User: The target is restriction endonuclease subunit S from Methanobrevibacter.

Target sequence: MIKNYKFDEIADIFTGIRVKRYQKGITVEKKILKKTYEDSSNIDTDDVKVSEDINSKFYSRKDDIVILLAGSTVSKLEKEGIIIPMYYAVVRVKEGFDVDFIYHLLKSDIFPRELHKIVEGTTLKIIKTTHLKQINLPIPDYETQVKYGRLFKLMDKRINLNQELIELERQNEKLIMKNLLERLEEN

Starting minibinder: MSDDDRYFRGIVNGLIKDTKENKAGHRRMKAKFSKEDKDDKKIRKNFSKMMAIDDEQIKELKALLQ

Here is the predicted structure of the unmutated complex.
């Protein structure tokens, strides 16, 4: 059975920090999120000097989902303790929802479709968290979420493994050509 | 078995079957290359790596059915 939920019922949703507000007084070096990549858990980070009074919620936790506000790229973080900057929204999935399922739902075509309904058909250049919170998402029961979340996570891993298979095929093409040329040189 | 469970298990079993067929293909291709030629040895090793990847996928997919 599928039920519609508002996004803010599914997750705590908030914008990252403005780093400049935390660069007064005694500072320490921390890592900050610089860039995420579509369809990847890989991230780029920078080193920044910030005060220690940043609320702990603005440091990444395992399985946080981040959305690039200027382009709607959706990523799930594996690394903890990384400061989230203001150009990302954090989506911290609540108890009762499966993060891998929610992550893949947000990567699907339903997310931009439902966002479009909230902004009345205008393509947003910048996403606002107030708009994100209002999106309605169709969610199955928790058991179904877990079952399909595990499947989707393995399908992502399978995609990565298949890319490794493609690379091995490319290597074999080069080796076959090399073998051919060596045999022809021997007459 | 519910309709959803049949659908889910159908997907997983389909992926397992496809992966087993891929492994069989990699095994057949490996057999086409010489055990003695230095470049063919590297090709055979690459097909062995492909079969190990196939085995990993099969193992993980089977775990979803338990």
């Amino acid at each position: 059975m599928i039920k519609n939920y508002k996004f803010d019922e599914i997750a705590d949703i908030f914008t990252g920090i403005r780093v400049k507000r935390y660069q007064k007084g005694i500072t320490v070096e921390k890592k900050i999120l610089k860039k995420t990549y579509e369809d990847s858990s890989n991230i780029d980070t920078d080193d920044v000097k910030v005060s220690e009074d940043i609320n702990s919620k603005f440091y990444s936790r395992k399985d946080d989902i981040v959305i690039l506000l200027a382009g709607s790229t959706v990523s799930k973080l594996e690394k903890e303790g990384i400061i989230i900057p203001m150009y990302y929204a954090v989506v911290r999935v609540k108890e009762g929802f499966d993060v891998d399922f929610i992550y893949h739902l947000l990567k699907s075509d339903i997310f931009p479709r439902e966002l479009h309904k909230i902004v009345e058909g205008t393509t947003l250049k910048i996403i606002k968290t107030t708009h994100l919170k209002q999106i309605n998402l169709p969610i199955p029961d928790y058991e179904t979420q877990v079952k399909y979340g595990r499947l989707f996570k393995l399908m992502d891993k399978r995609i990565n493994l298949n890319q490794e298979l493609i690379e091995l095929e490319r290597q074999n093409e080069k080796l076959i050509m090399k073998n051919l040329l060596e045999r022809l040189e021997e007459n | 078995m519910s309709d959803d469970d049949r659908y889910f298990r159908g997907i997983v079993n389909g992926l397992i079957k496809d992966t087993k067929e891929n492994k069989a293909g990699h095994r057949r291709m490996k057999a086409k290359f010489s055990k003695e030629d230095k470049d063919d040895k590297k090709i055979r090793k690459n097909f062995s790596k492909m079969m190990a990847i196939d085995d990993e996928q099969i193992k993980e997919l089977k775990a979803l059915l338990q």

Expert: The structures and binding effects discussed here, however plausible, are computed rather than measured.

User: What does D39Y do to the binder?

Expert: D39Y is predicted to strengthen binding, and this candidate becomes the incumbent, the design to beat. In binder helix 2, D39 forms a salt bridge with target K178 but lies near the negative E182. Y39 rests against target K178, N179 and E182. Removing the repulsion and adding a broad ring probably outweighs the lost bridge.

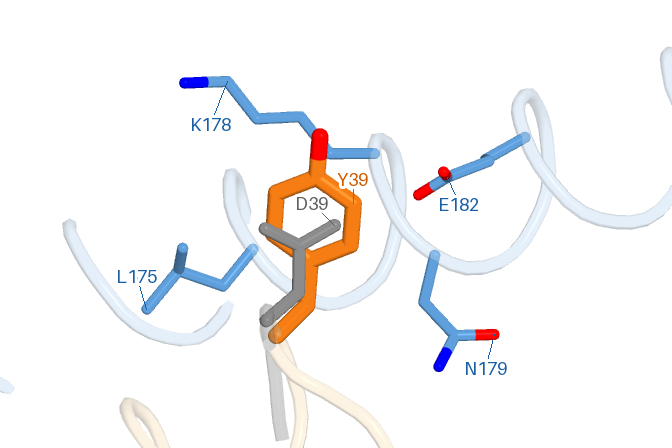
D39Y beside target K178, N179 and E182, with the old side chain gray, the new one orange and target residues blue. In every panel, a dashed line is a polar contact in that particular model; some don't hold up in repeat predictions, and the text doesn't count them.

User: How does I53V compare with that incumbent?

Expert: I53V is predicted to bind worse, so I53 stays. Both side chains reach from helix 2 to target L161 and L165, so the partners alone don't explain the loss. Valine, being a carbon smaller, may fill the space less snugly.

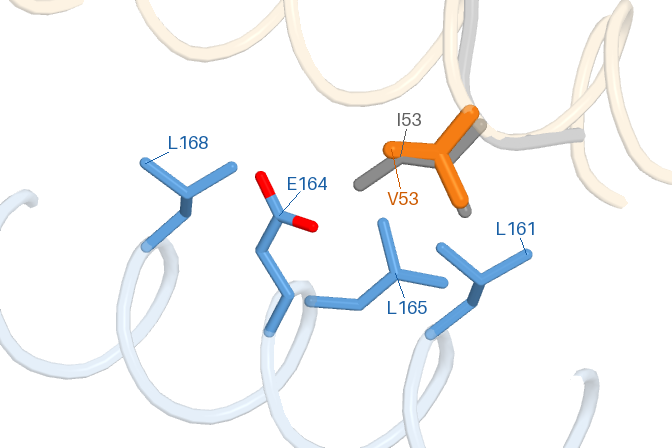
I53V near target L161, E164, L165 and L168.

User: And M50W?

Expert: With M50W, predicted binding is essentially unchanged, and the incumbent keeps M50. This helix 2 methionine lies against target L165, L168 and E169, whereas tryptophan meets L161, E164 and L165. Other contacts shift too: binder I11 gains target L151, for example, while binder K49 loses L168. The gains and losses may cancel.

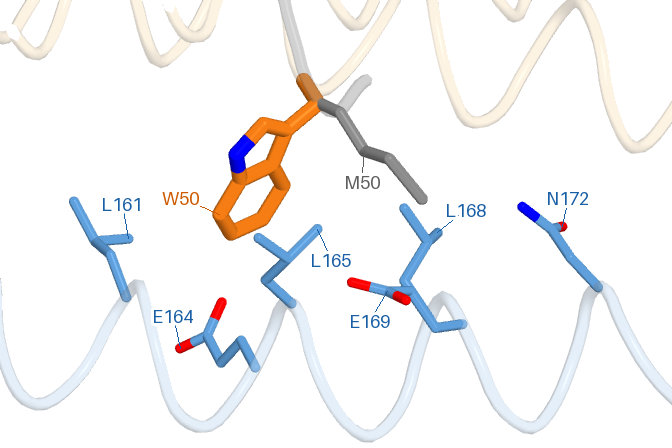
M50W among target L161, E164, L165, L168 and E169.

User: What happens with D4N+Q57K?

Expert: D4N+Q57K is a predicted loss and is set aside. In helix 1, D4 forms a salt bridge with target K147 and a hydrogen bond with Y148, while N4 only grazes Y148. In helix 2, Q57 hydrogen-bonds to target R158 and N162. K57 keeps the N162 bond but brings a positive charge close to R158. Either substitution could be responsible.

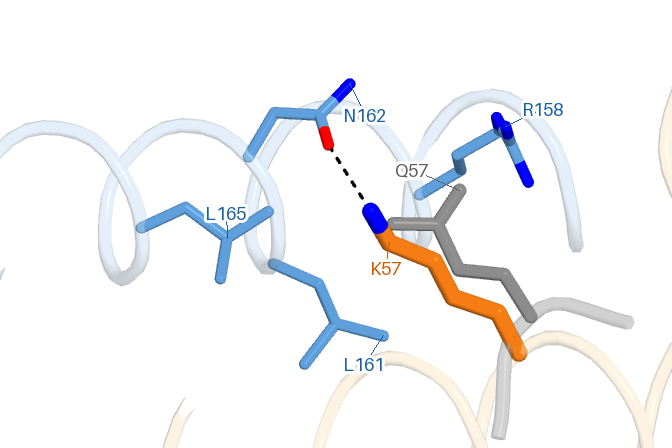
Q57K beside target R158, L161 and N162.

User: What about F8A?

Expert: F8A is predicted to weaken binding greatly, so F8 remains. Its ring extends from helix 1 to target K147, Y148 and L151. With alanine, the binder cannot be placed reliably, leaving no new contacts to interpret. A methyl group is probably too small to cover this patch.

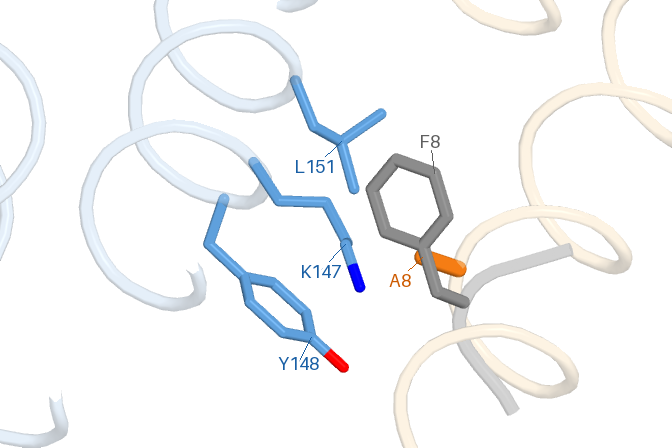
F8A with target K147, Y148 and L151.

User: How does F8Q+L15S fare?

Expert: F8Q+L15S is expected to be a weaker binder and is not kept. Q8 still meets target K147 and L151 but loses Y148, and binder D4 loses its salt bridge. Further along helix 1, S15 only brushes target R158, as L15 does. The loss of hydrophobic surface at position 8 is a plausible cause, though serine may contribute.

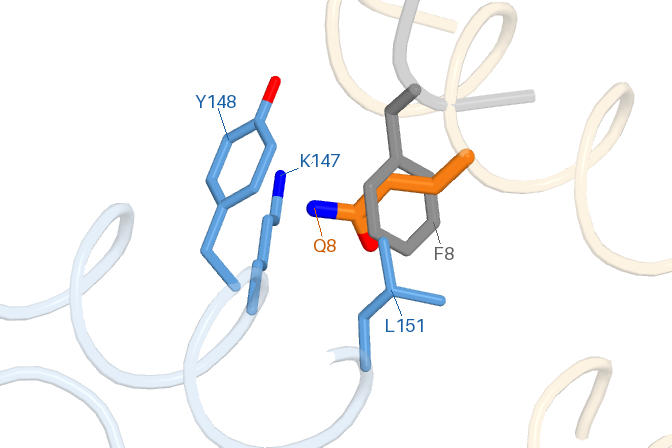
F8Q near target K147, Y148 and L151.

User: What does L15Q+F47Y do?

Expert: L15Q+F47Y is a predicted gain, and both substitutions join D39Y in the incumbent. Q15 settles against target R158, which L15 hardly reaches, and binder L61 also gains contact with that arginine. In helix 2, F47 skims target N172, and Y47 skims both E169 and N172. Glutamine's polar tip may suit the arginine better, but the credit cannot be divided between the substitutions.

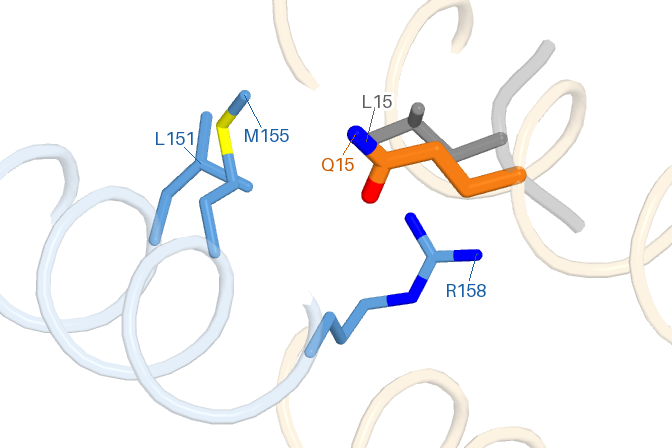
L15Q beside target L151, M155 and R158.

User: And E56I+K59R?

Expert: E56I+K59R is predicted to bind better and becomes the incumbent. The contacts don't explain why. In helix 2, E56 forms a salt bridge with target K157 and leans on L161, whereas I56 makes only glancing contact with L161. Neither K59 nor R59 engages the target consistently. An exposed salt bridge can be worth little, since water competes for both charges.

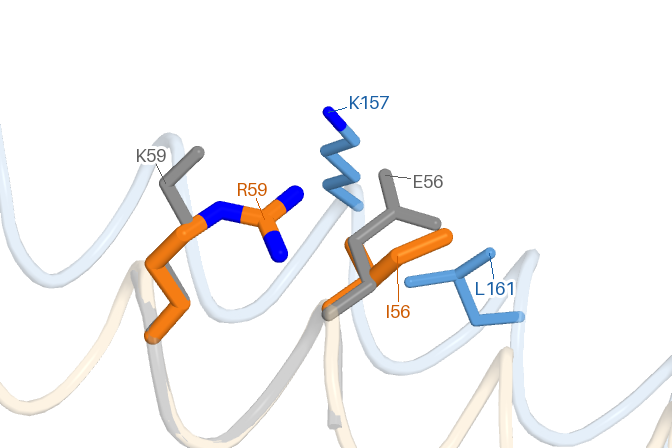
E56I+K59R with target K157 and L161.

User: What is the effect of Y7V+I43F?

Expert: Predicted binding is reduced with Y7V+I43F, so the incumbent stands. In helix 1, V7 gives up the faint contact Y7 has with target Y148. In helix 2, F43 meets target N172, L175 and I176, just as I43 does. In the binder's loop, however, F33 loses target I176 and D37 loses its hydrogen bond to N179. The larger ring may displace the loop, although Y7V could also matter.

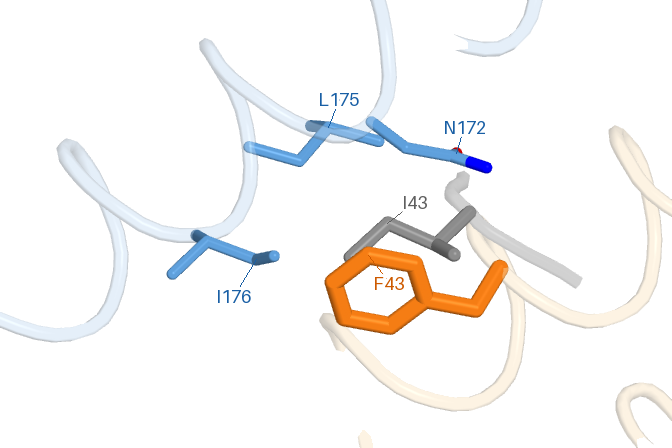
I43F among target N172, L175 and I176.

User: How about F8Q+V12G?

Expert: F8Q+V12G brings a large predicted loss and is dropped. Q8 hydrogen-bonds to the backbone of target K147 but loses Y148, and G12 lacks valine's light touch on target L151. New contacts, including binder Y7 against Y148, apparently fail to compensate. Glycine may also destabilize helix 1 by making its backbone more flexible.

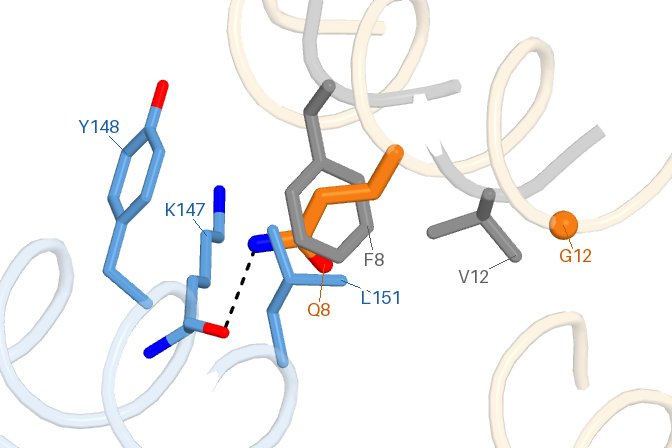
F8Q+V12G near target K147, Y148 and L151.

User: What comes of F8K+Q15M?

Expert: F8K+Q15M is predicted to weaken binding, so F8 and Q15 stay. K8 reaches target K147 and Y148 but loses L151. M15 keeps target R158 and adds M155, while binder L61 loses R158 and binder A63 loses its backbone hydrogen bond to R150. Lysine may be a poor substitute for a hydrophobic ring, but its effect is not isolated.

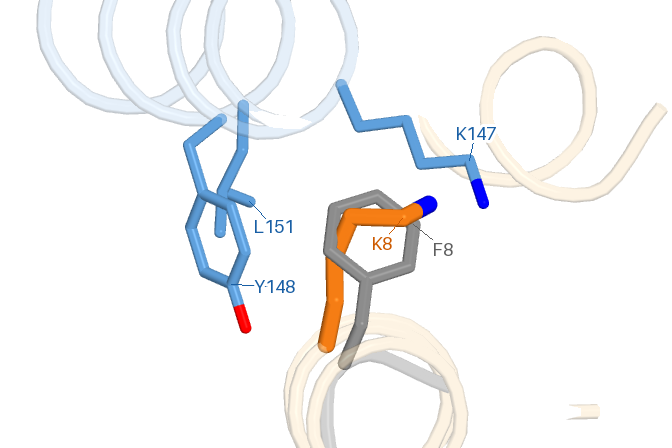
F8K beside target K147, Y148 and L151.

User: And I56D?

Expert: I56D is predicted to bind far worse, and I56 is retained. Aspartate loses the slight contact with target L161 and forms no salt bridge with K157, while binder I53 gains target E164. These small changes don't account for the size of the loss. Aspartate's low helix propensity may matter, and since the earlier predicted gain also removes an acid here, negative charge may be unfavorable.

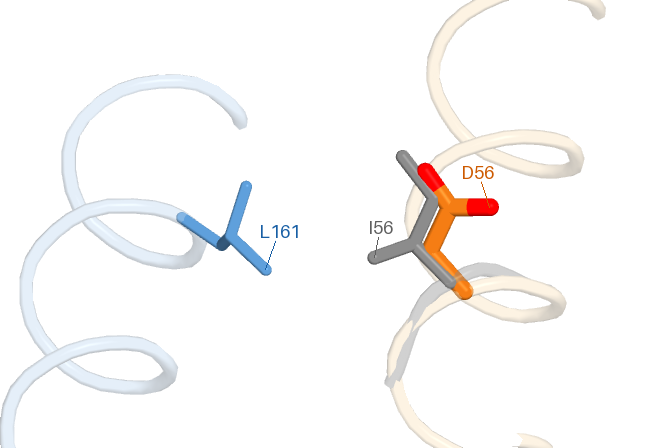
I56D next to target L161.

User: What does F8I do?

Expert: F8I leaves predicted binding about the same, so the incumbent keeps F8. Isoleucine covers target K147, Y148 and L151 as phenylalanine does, suggesting that hydrophobic bulk matters more than an aromatic ring. Binder D4 loses its salt bridge with K147, so that bridge seems dispensable here, perhaps offset by new contacts such as a bridge from binder K38 to target E182.

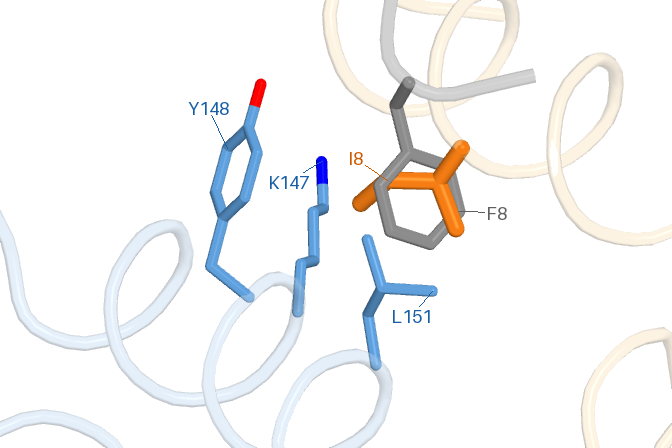
F8I with target K147, Y148 and L151.

User: How does K49I+M50L compare?

Expert: K49I+M50L is expected to be a much weaker binder and is not carried forward. I49 rests on target L168 as K49 does, and L50 keeps L165 and L168 but loses E169. Binder H26, I43 and N46 also lose their packing against target L165, I176 and L168, respectively. M50W gives up E169 without a predicted penalty, so that contact alone is an unlikely explanation. The branched side chains may instead disturb the surrounding fit, though neither can be singled out.

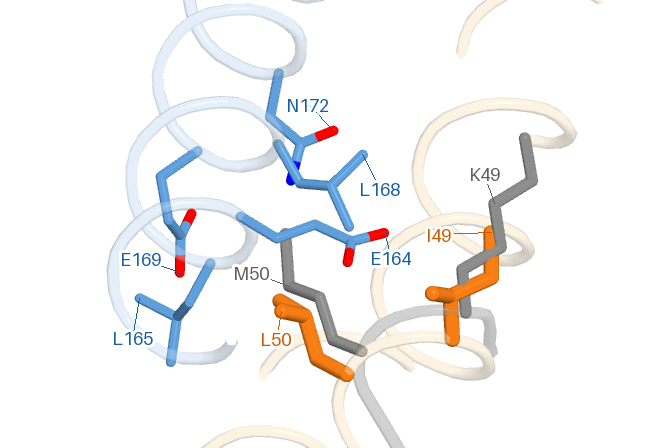
K49I+M50L near target L165, L168 and E169.

User: What about F8N+Q57F?

Expert: Predicted binding is sharply reduced with F8N+Q57F, leaving the incumbent in place. No trustworthy arrangement of the complex emerges, so the new contacts are unknown. Asparagine is small and polar for the patch around target Y148 and L151, and phenylalanine cannot reproduce the hydrogen bonds from Q57 to target R158 and N162. Either or both could explain the result.

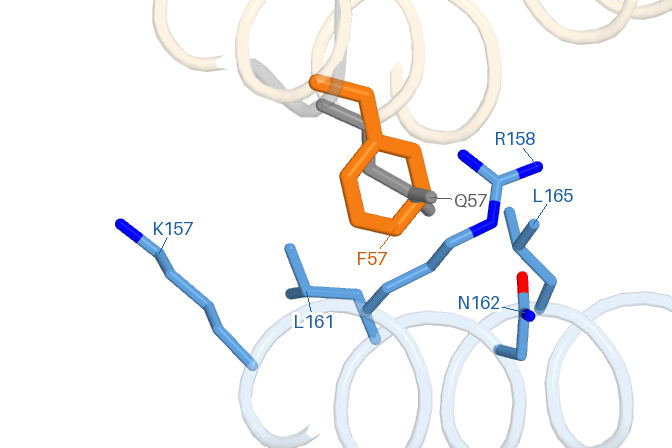
Q57F beside target R158, L161 and N162.

User: Which design is best overall, and what does this target want from a binder?

Expert: The best candidate carries L15Q+D39Y+F47Y+E56I+K59R. It is predicted to bind far better than the start, with a confidently modelled interface.

Its sequence: MSDDDRYFRGIVNGQIKDTKENKAGHRRMKAKFSKEDKYDKKIRKNYSKMMAIDDIQIRELKALLQ

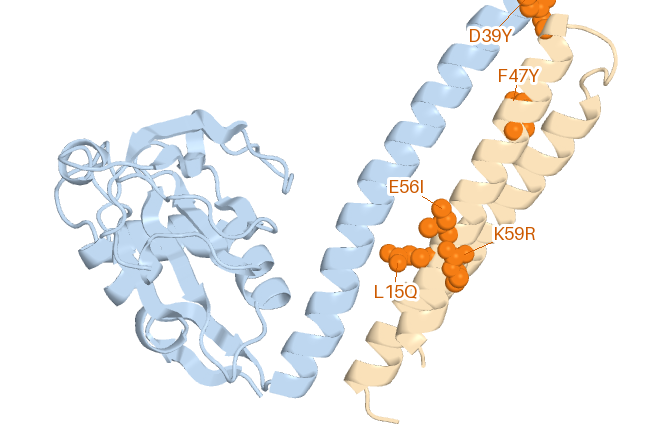
The whole final complex, with the target pale blue, the binder pale orange and side chains that differ from the start as orange spheres.

The predictions favor a binder that covers the target's helical stripe of leucines and offers polar partners alongside it. Binder position 8 calls for a bulky hydrophobic side chain, phenylalanine or isoleucine, against target Y148 and L151. Binder I43, M50, I53 and L64 cover more of the stripe, with tryptophan tolerated at 50. Binder N46 and Q57 supply amide hydrogen bonds, the former to target Q171 and N172 and the latter to R158 and N162.

On the binder, tyrosine is favored over aspartate at 39, and isoleucine over aspartate at 56. Q15, Y47 and R59 have support only as parts of pairs. The predictions argue against alanine at 8, valine at 53 and aspartate at 56. Less certainly, because the evidence comes from paired substitutions, they also disfavor polar residues at 8, glycine at 12, phenylalanine at 43, replacing Q57, and combining I49 with L50.